# Remodeling a minibinder for a folate-binding domain protein

The target was an aminomethyltransferase folate-binding domain-containing protein, or possibly one domain of it, from a marine sediment metagenome.

Target sequence: MATTAITPTPLVRDVVSADILDAAGTVATTPSDGWVIAAPVGPDVDLLLKFLVDATGDTITIKAGDRPPSHLSGLGDLALVLAASDVRYIMVEKGRFLQDDGTFLVVCTDAGTTCYAFTIPKIL

The starting minibinder, 67 residues long: HNDDDDEEEVTIILKNVPKKEVKLATAAILQILLQRAADAGLEPIEVKVRVSPDGKETTLSVRFKRQ

The predicted pose of the binder on its target:
Amino acid sequence: MATTAITPTPLVRDVVSADILDAAGTVATTPSDGWVIAAPVGPDVDLLLKFLVDATGDTITIKAGDRPPSHLSGLGDLALVLAASDVRYIMVEKGRFLQDDGTFLVVCTDAGTTCYAFTIPKIL
Amino acid sequence: HNDDDDEEEVTIILKNVPKKEVKLATAAILQILLQRAADAGLEPIEVKVRVSPDGKETTLSVRFKRQ
Repeated sequence: MATTAITPTPLVRDVVSADILDAAGTVATTPSDGWVIAAPVGPDVDLLLKFLVDATGDTITIKAGDRPPSHLSGLGDLALVLAASDVRYIMVEKGRFLQDDGTFLVVCTDAGTTCYAFTIPKIL
Repeated sequence: HNDDDDEEEVTIILKNVPKKEVKLATAAILQILLQRAADAGLEPIEVKVRVSPDGKETTLSVRFKRQ
């Protein structure tokens, strides 16, 4: 098992956020083992992911959580098919995708795919 | 008649967003903000996206009113 850990970068209100770009992205050590992303700390914080694929394209799978609520049960994994050199931003729904260990699991097939993770605190 | 107390502005400033990704990145964040605003009883009244002259800062500003 060669999962790659990501700690999300917090985006904050009214402050220049940490670098959102290429230098902050993470390539999975082993695509099929993928990335393990720490759950956002605190209530009402959303997870935003960015994927950057290389000239091969990729299929990226956000793995279904261990205990989805009943209204999300049966939806399973989310597969994202990205063409060569595409970029995708996606919000990750905690209820559907959260693992029992408090992380999110994302896998892919191409070694060139880069994953970025961010948190967006709730506005009040 | 002063409506400013019913309005709120949220500004997110992103560093080093590639030019080709500005619309994608700001749209994804905007979607999150709009979902939260609806849950909080806030209505969007103005959305602005600006890229700084040097291209290094991308600003998303959304103004809301309570309804």

The site combined a strand surface, including the target's D46, L48, K50, Y89 and I120, with loops near both ends of its chain. The binder laid its first strand along the target's R13 to D19 and its first helix across the strand surface. Every structure and outcome here was computed, so each is a forecast of binding and not a measurement.

## 1. L24F + A28Y

L24F + A28Y was predicted to impair binding relative to the starting design. Both helix residues had rested against the target's Y89, and the mutant could not be placed with confidence. Two added rings may have crowded that tyrosine, though neither was tested alone.

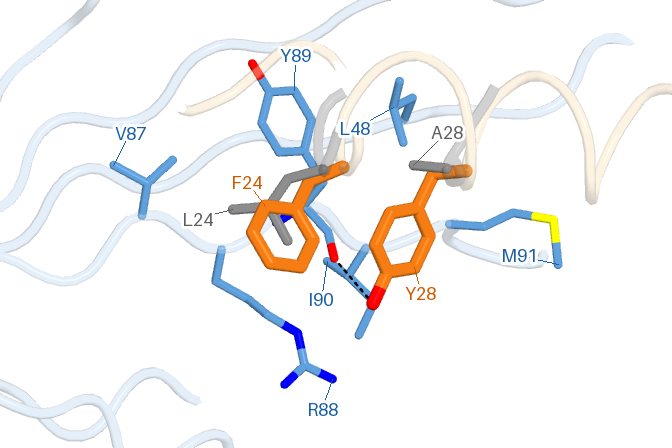
L24F + A28Y near the target's V87, Y89 and M91, with old side chains gray, new ones orange and target residues blue. These views use one predicted model apiece and draw its polar contacts as dashes; the text counts only contacts that most of the models share.

## 2. E8I

The computed effect of E8I on binding was positive. The glutamate in the binder's first strand had formed a salt bridge with the target's R13, whereas isoleucine only grazed R13, I123 and L124. The salt bridge was evidently dispensable, but such light contacts did not explain the gain. This mutant became the working design.

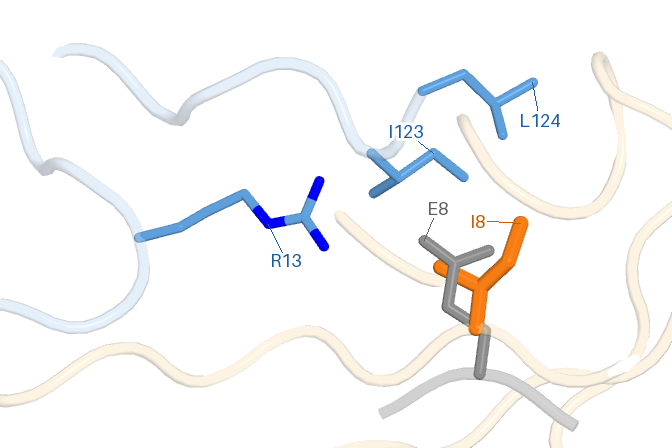
E8I beside the target's R13, I123 and L124.

## 3. L42S

L42S was expected to leave the binder less able to bind. Leucine, in the second strand, had leaned on the target's terminal L124, which serine hardly reached. A small polar side chain probably gave up useful hydrophobic contact, and leucine stayed.

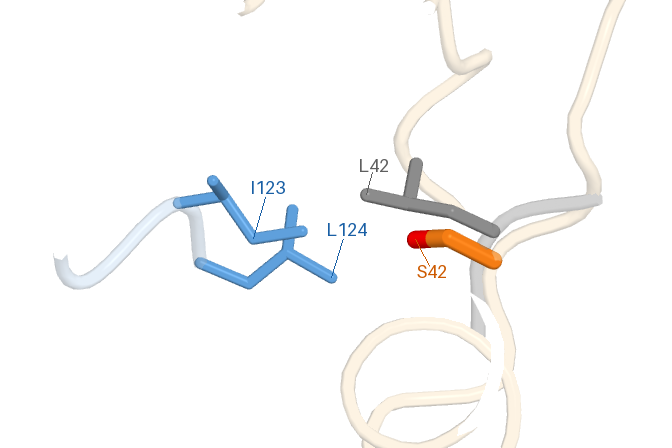
L42S with the target's I123 and L124.

## 4. I12L + I13M

Modeled together, I12L + I13M appeared to enhance binding. Binder residue 12 kept the target's P121 and traded L11 for R13. Residue 13 added D14 to its contacts with the target's V15 and V16, retaining its backbone hydrogen bonds to S17. The strand may have seated more snugly, through either substitution or both. The pair joined the working design.

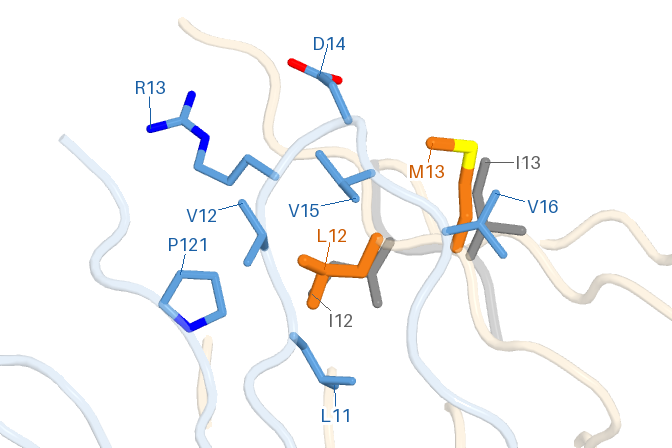
I12L + I13M along the target's L11 to V16 and P121.

## 5. L24N + I32L

The predicted effect of L24N + I32L was strongly negative. Binder L24 had covered the target's V87 and Y89, but asparagine merely brushed Y89. Leucine at 32 kept the target's D46, M91 and I120 while losing L48. Both substitutions thinned the helix's hydrophobic contact, a plausible reason for the drop, and neither was kept.

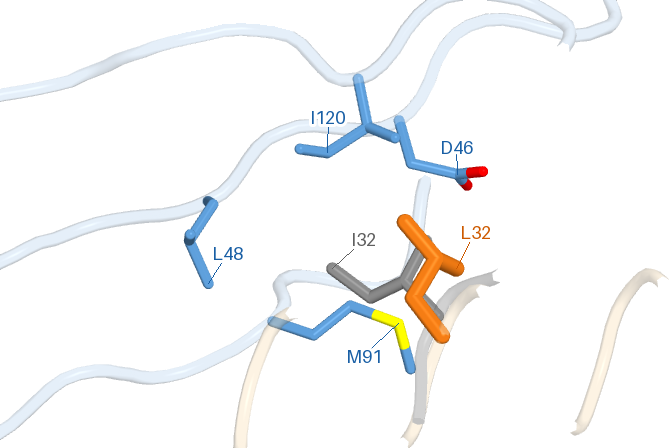
I32L among the target's D46, L48, M91 and I120.

## 6. I29L + A37R

The I29L + A37R mutant was modeled as far less able to bind and was discarded. Isoleucine 29 had bridged the target's L48 and I120, while leucine reached only L48. Arginine at 37 found no lasting partner where alanine had skimmed the target's I123. Side-chain shape at 29 may have mattered, but the arginine could share the blame.

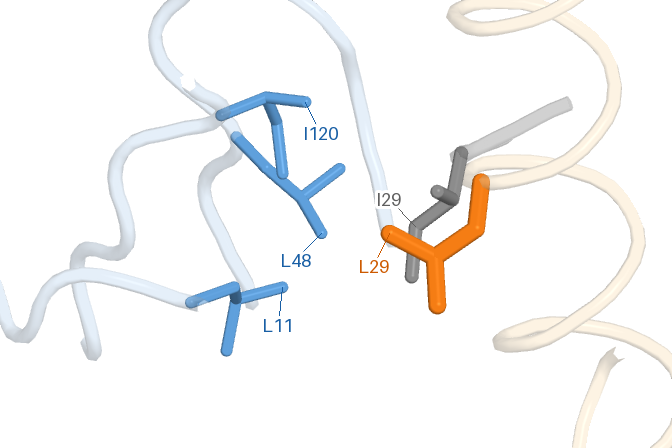
I29L near the target's L11, L48 and I120.

## 7. K20R + L24I + R36K

In the model, K20R + L24I + R36K left binding about the same. Arginine 20 gained a hydrogen bond to the backbone of the target's S85, and isoleucine 24 preserved contact with V87 and Y89. Lysine 36 kept the salt bridge to the target's D46, lost the one to D44 and touched I120. Gains and losses may have canceled out. The working design was unchanged.

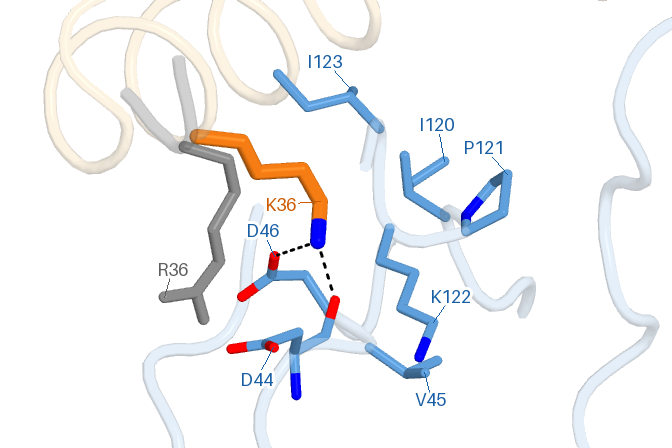
R36K with the target's D44, D46, I120 and I123.

## 8. T11Y

T11Y had a negative predicted effect and was dropped. Either residue paired with the target's D14 through the backbone, so the ring added no contact, while binder K15 lost a hydrogen bond to the target's S17. Threonine favors strands and may have held this one in place better.

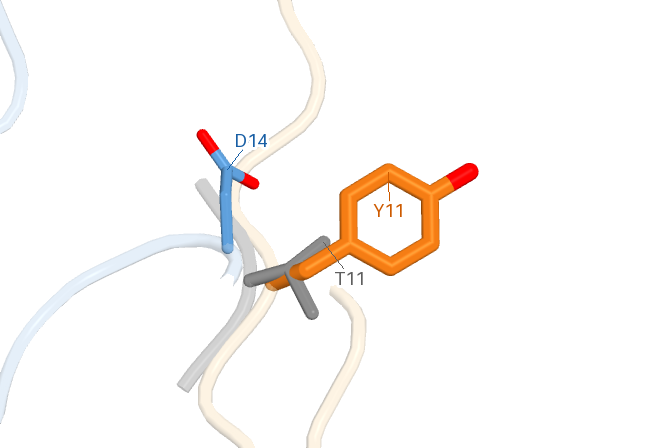
T11Y next to the target's D14.

## 9. V17I + L33Q

V17I + L33Q was expected to make the binder less able to bind. The larger loop residue at 17 made firmer contact with the target's I20. On the helix, however, glutamine 33 lost leucine's faint contact with the target's I120, and binder R36 lost its salt bridge to D44. These losses may have outweighed the gain, and the pair was set aside.

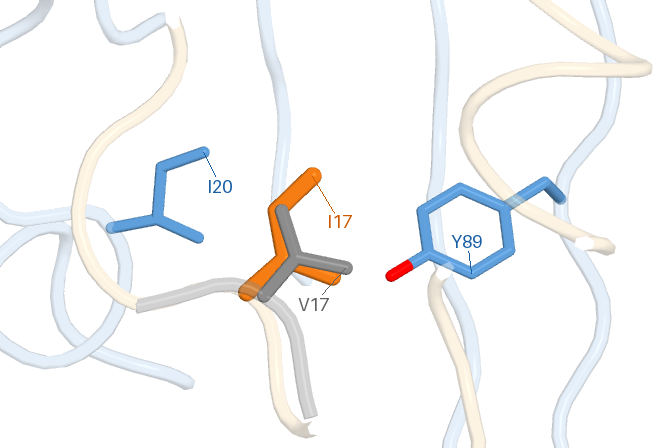
V17I near the target's I20 and Y89.

## 10. V10P + L24F + A25P

When modeled, V10P + L24F + A25P appeared to impair binding severely. Binder V10 had lain against the target's R13 and I123, and L24 and A25 against Y89. The pose shifted, and none of the replacements held a contact. Proline lacks a backbone hydrogen-bond donor and could have disrupted both strand and helix. All three were rejected.

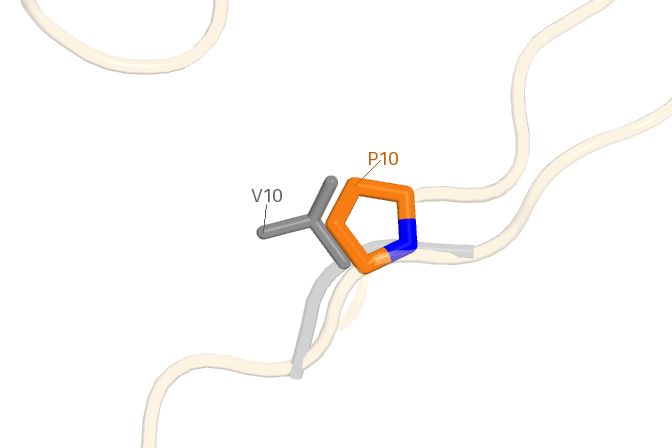
V10P, with the old binder laid onto the new pose and no target residue close enough to draw.

## 11. M13Q + I32H

The computed effect of M13Q + I32H was sharply negative, so neither was retained. Glutamine 13 kept the backbone bonds to the target's S17 but lost D14 and V15. Histidine 32 hydrogen-bonded to the target's D46 but lost L48. The new polar bond apparently could not make up for the lost packing.

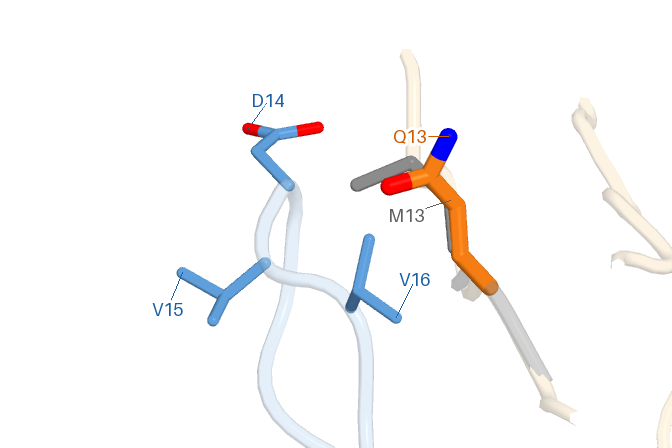
M13Q beside the target's D14, V15 and V16.

## 12. L14F + N16Q + L24M

The L14F + N16Q + L24M mutant was predicted to be less able to bind and went no further. Phenylalanine 14 still met the target's L11, and methionine 24 still met V87 and Y89. The clearest change was in the binder's loop, where the longer glutamine 16 lost asparagine's hydrogen bond to the target's D19 and its contact with L21. That made N16Q a suspect, though it was not isolated.

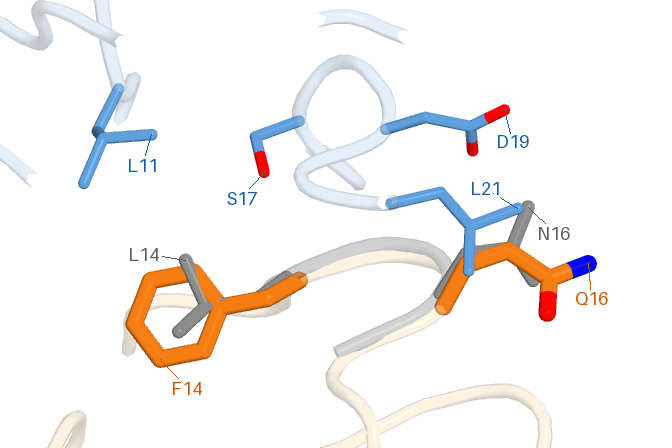
L14F + N16Q near the target's L11, S17, D19 and L21.

## 13. L12V

L12V, modeled alone, appeared to impair binding greatly. Leucine had reached the target's R13 and P121, whereas valine touched only L11, and binder I29 slipped off the target's L48. Both leucine and the original isoleucine had reached P121, suggesting that valine was simply too short. Leucine remained.

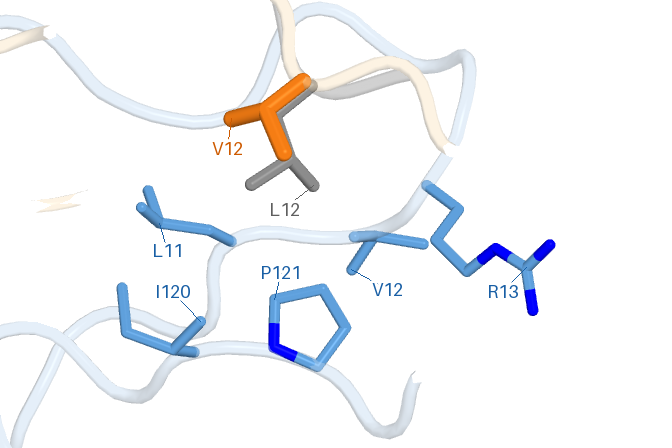
L12V among the target's L11, R13, I120 and P121.

## 14. D3H + M13I + R36K

The predicted effect of D3H + M13I + R36K was positive. Binder residue 3 had no stable contact before or after. The restored isoleucine 13 kept the target's D14, V15 and V16 and the backbone pairing with S17. Lysine 36 held the salt bridge to the target's D46, gave up the one to D44, touched I120 and hydrogen-bonded to the backbones of D44 and P121. Lysine may have suited this polar spot, but R36K had also been part of the neutral mutant 7, so the credit stayed shared. All three entered the working design.

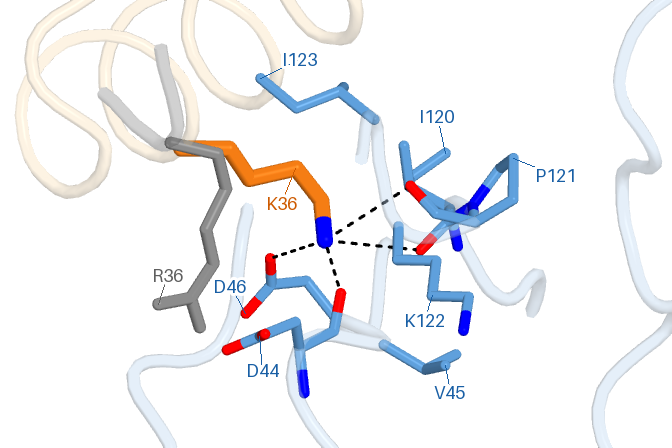
R36K with the target's D44, D46, I120, P121 and I123.

## 15. H1N + L24I

H1N + L24I was expected to leave the binder less able to bind. Binder residue 1 made no lasting contact in either form, and isoleucine 24 touched the target's V87 and Y89 just as leucine had. The contacts offered no explanation for the decline, and neither substitution was adopted.

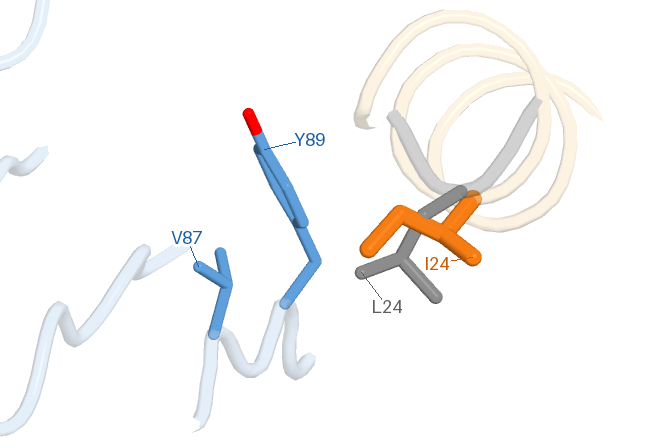
L24I against the target's V87 and Y89.

## 16. E9H + I32R + L33F

Modeling suggested that E9H + I32R + L33F impaired binding severely. Binder E9 had made a backbone hydrogen bond to the target's R13, I32 had nestled among D46, L48, M91 and I120, and L33 had lain at the rim. The binder took a different pose, with none of the three in stable contact. Arginine's charge and bulk may have been a poor match for the largely hydrophobic pocket. The mutant was discarded.

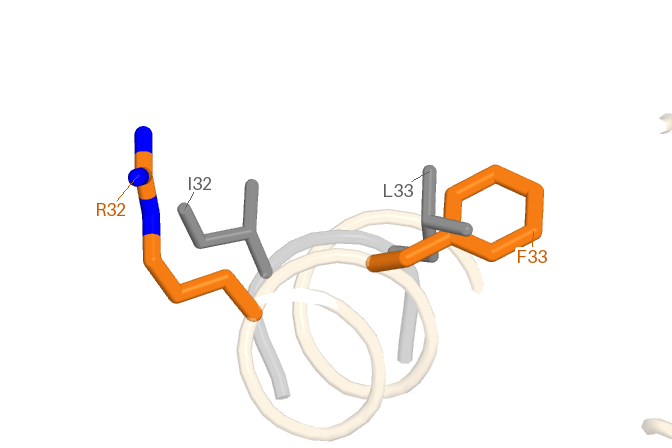
I32R + L33F, with the old binder laid onto the new pose and no target residue near enough to show.

## 17. L12Q + L24V + L33M

The computed effect of L12Q + L24V + L33M was strongly negative, and none was carried forward. In a changed pose, glutamine 12 lost the target's L11, R13 and P121, valine 24 left V87 and Y89 for a glancing contact with D46, and methionine 33 held nothing. Making one hydrophobic anchor polar while shortening another probably undermined the fit.

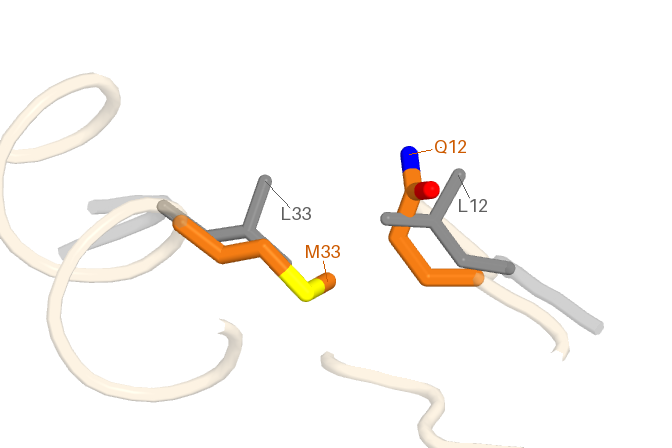
L12Q + L33M, with the old binder laid onto the new pose and no target residue within drawing range.

## 18. I29K

I29K was predicted to leave the binder far less able to bind. Isoleucine had sat against the target's L48 and I120, but lysine made no stable contact and the binder adopted another pose. Burying a charge against that hydrophobic pair was likely too costly, so isoleucine stayed.

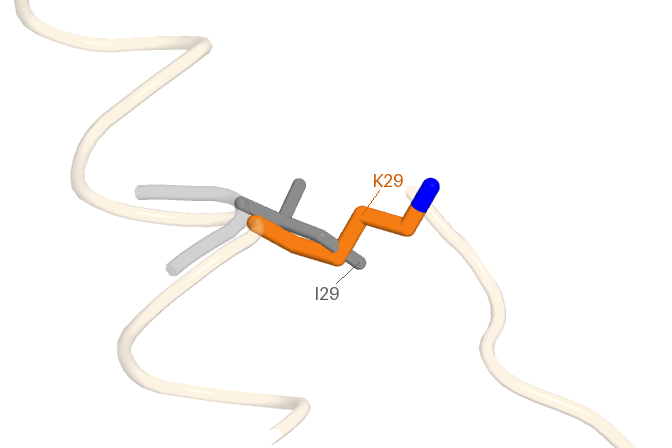
I29K, with the old binder laid onto the new pose and no target residue close enough to appear.

## What this target wants from a binder

The best design was mutant 14, which differed from the start by D3H + E8I + I12L + R36K. It had a confidently modeled interface and was predicted to bind far better than the starting design.

Its sequence: HNHDDDEIEVTLILKNVPKKEVKLATAAILQILLQKAADAGLEPIEVKVRVSPDGKETTLSVRFKRQ

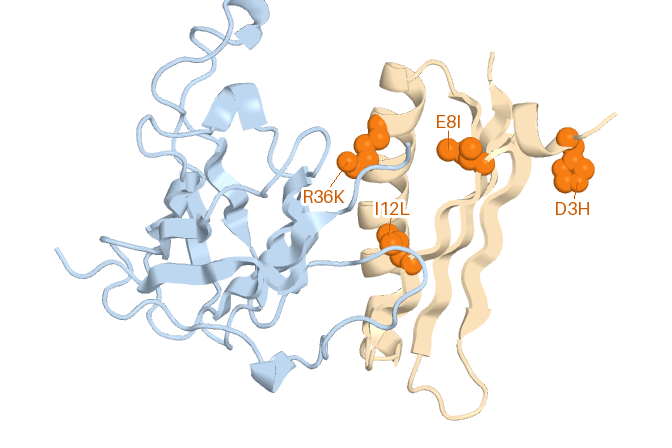
The final complex, with the target pale blue, the binder pale orange and side chains that differ from the start as orange spheres.

Along the binder's first strand, the predictions favored backbone pairing with the target's D14, S17 and I20, supported by hydrophobic side chains. These included leucine at 12, long enough to reach the target's P121, and isoleucine or methionine at 13 against V15 and V16. Isoleucine beat glutamate at 8, threonine beat tyrosine at 11, and asparagine at 16 supplied a hydrogen bond to the target's D19.

On the helix, they favored leucine at 24 and alanines at 25 and 28 over the target's Y89, with isoleucines at 29 and 32 against L48 and I120. Charged residues flanked this core, with binder E21 facing the target's K50 and lysine or arginine at 36 facing D46. Leucine at 42 covered the target's L124.

The predictions argued most directly against shortening binder residue 12, putting a charge at 29 or using serine at 42. Mutants with several substitutions also cautioned, less conclusively, against polar residues at 12, 13, 24 and 32, bulky rings beside the target's Y89, and prolines in the contacting strand or helix.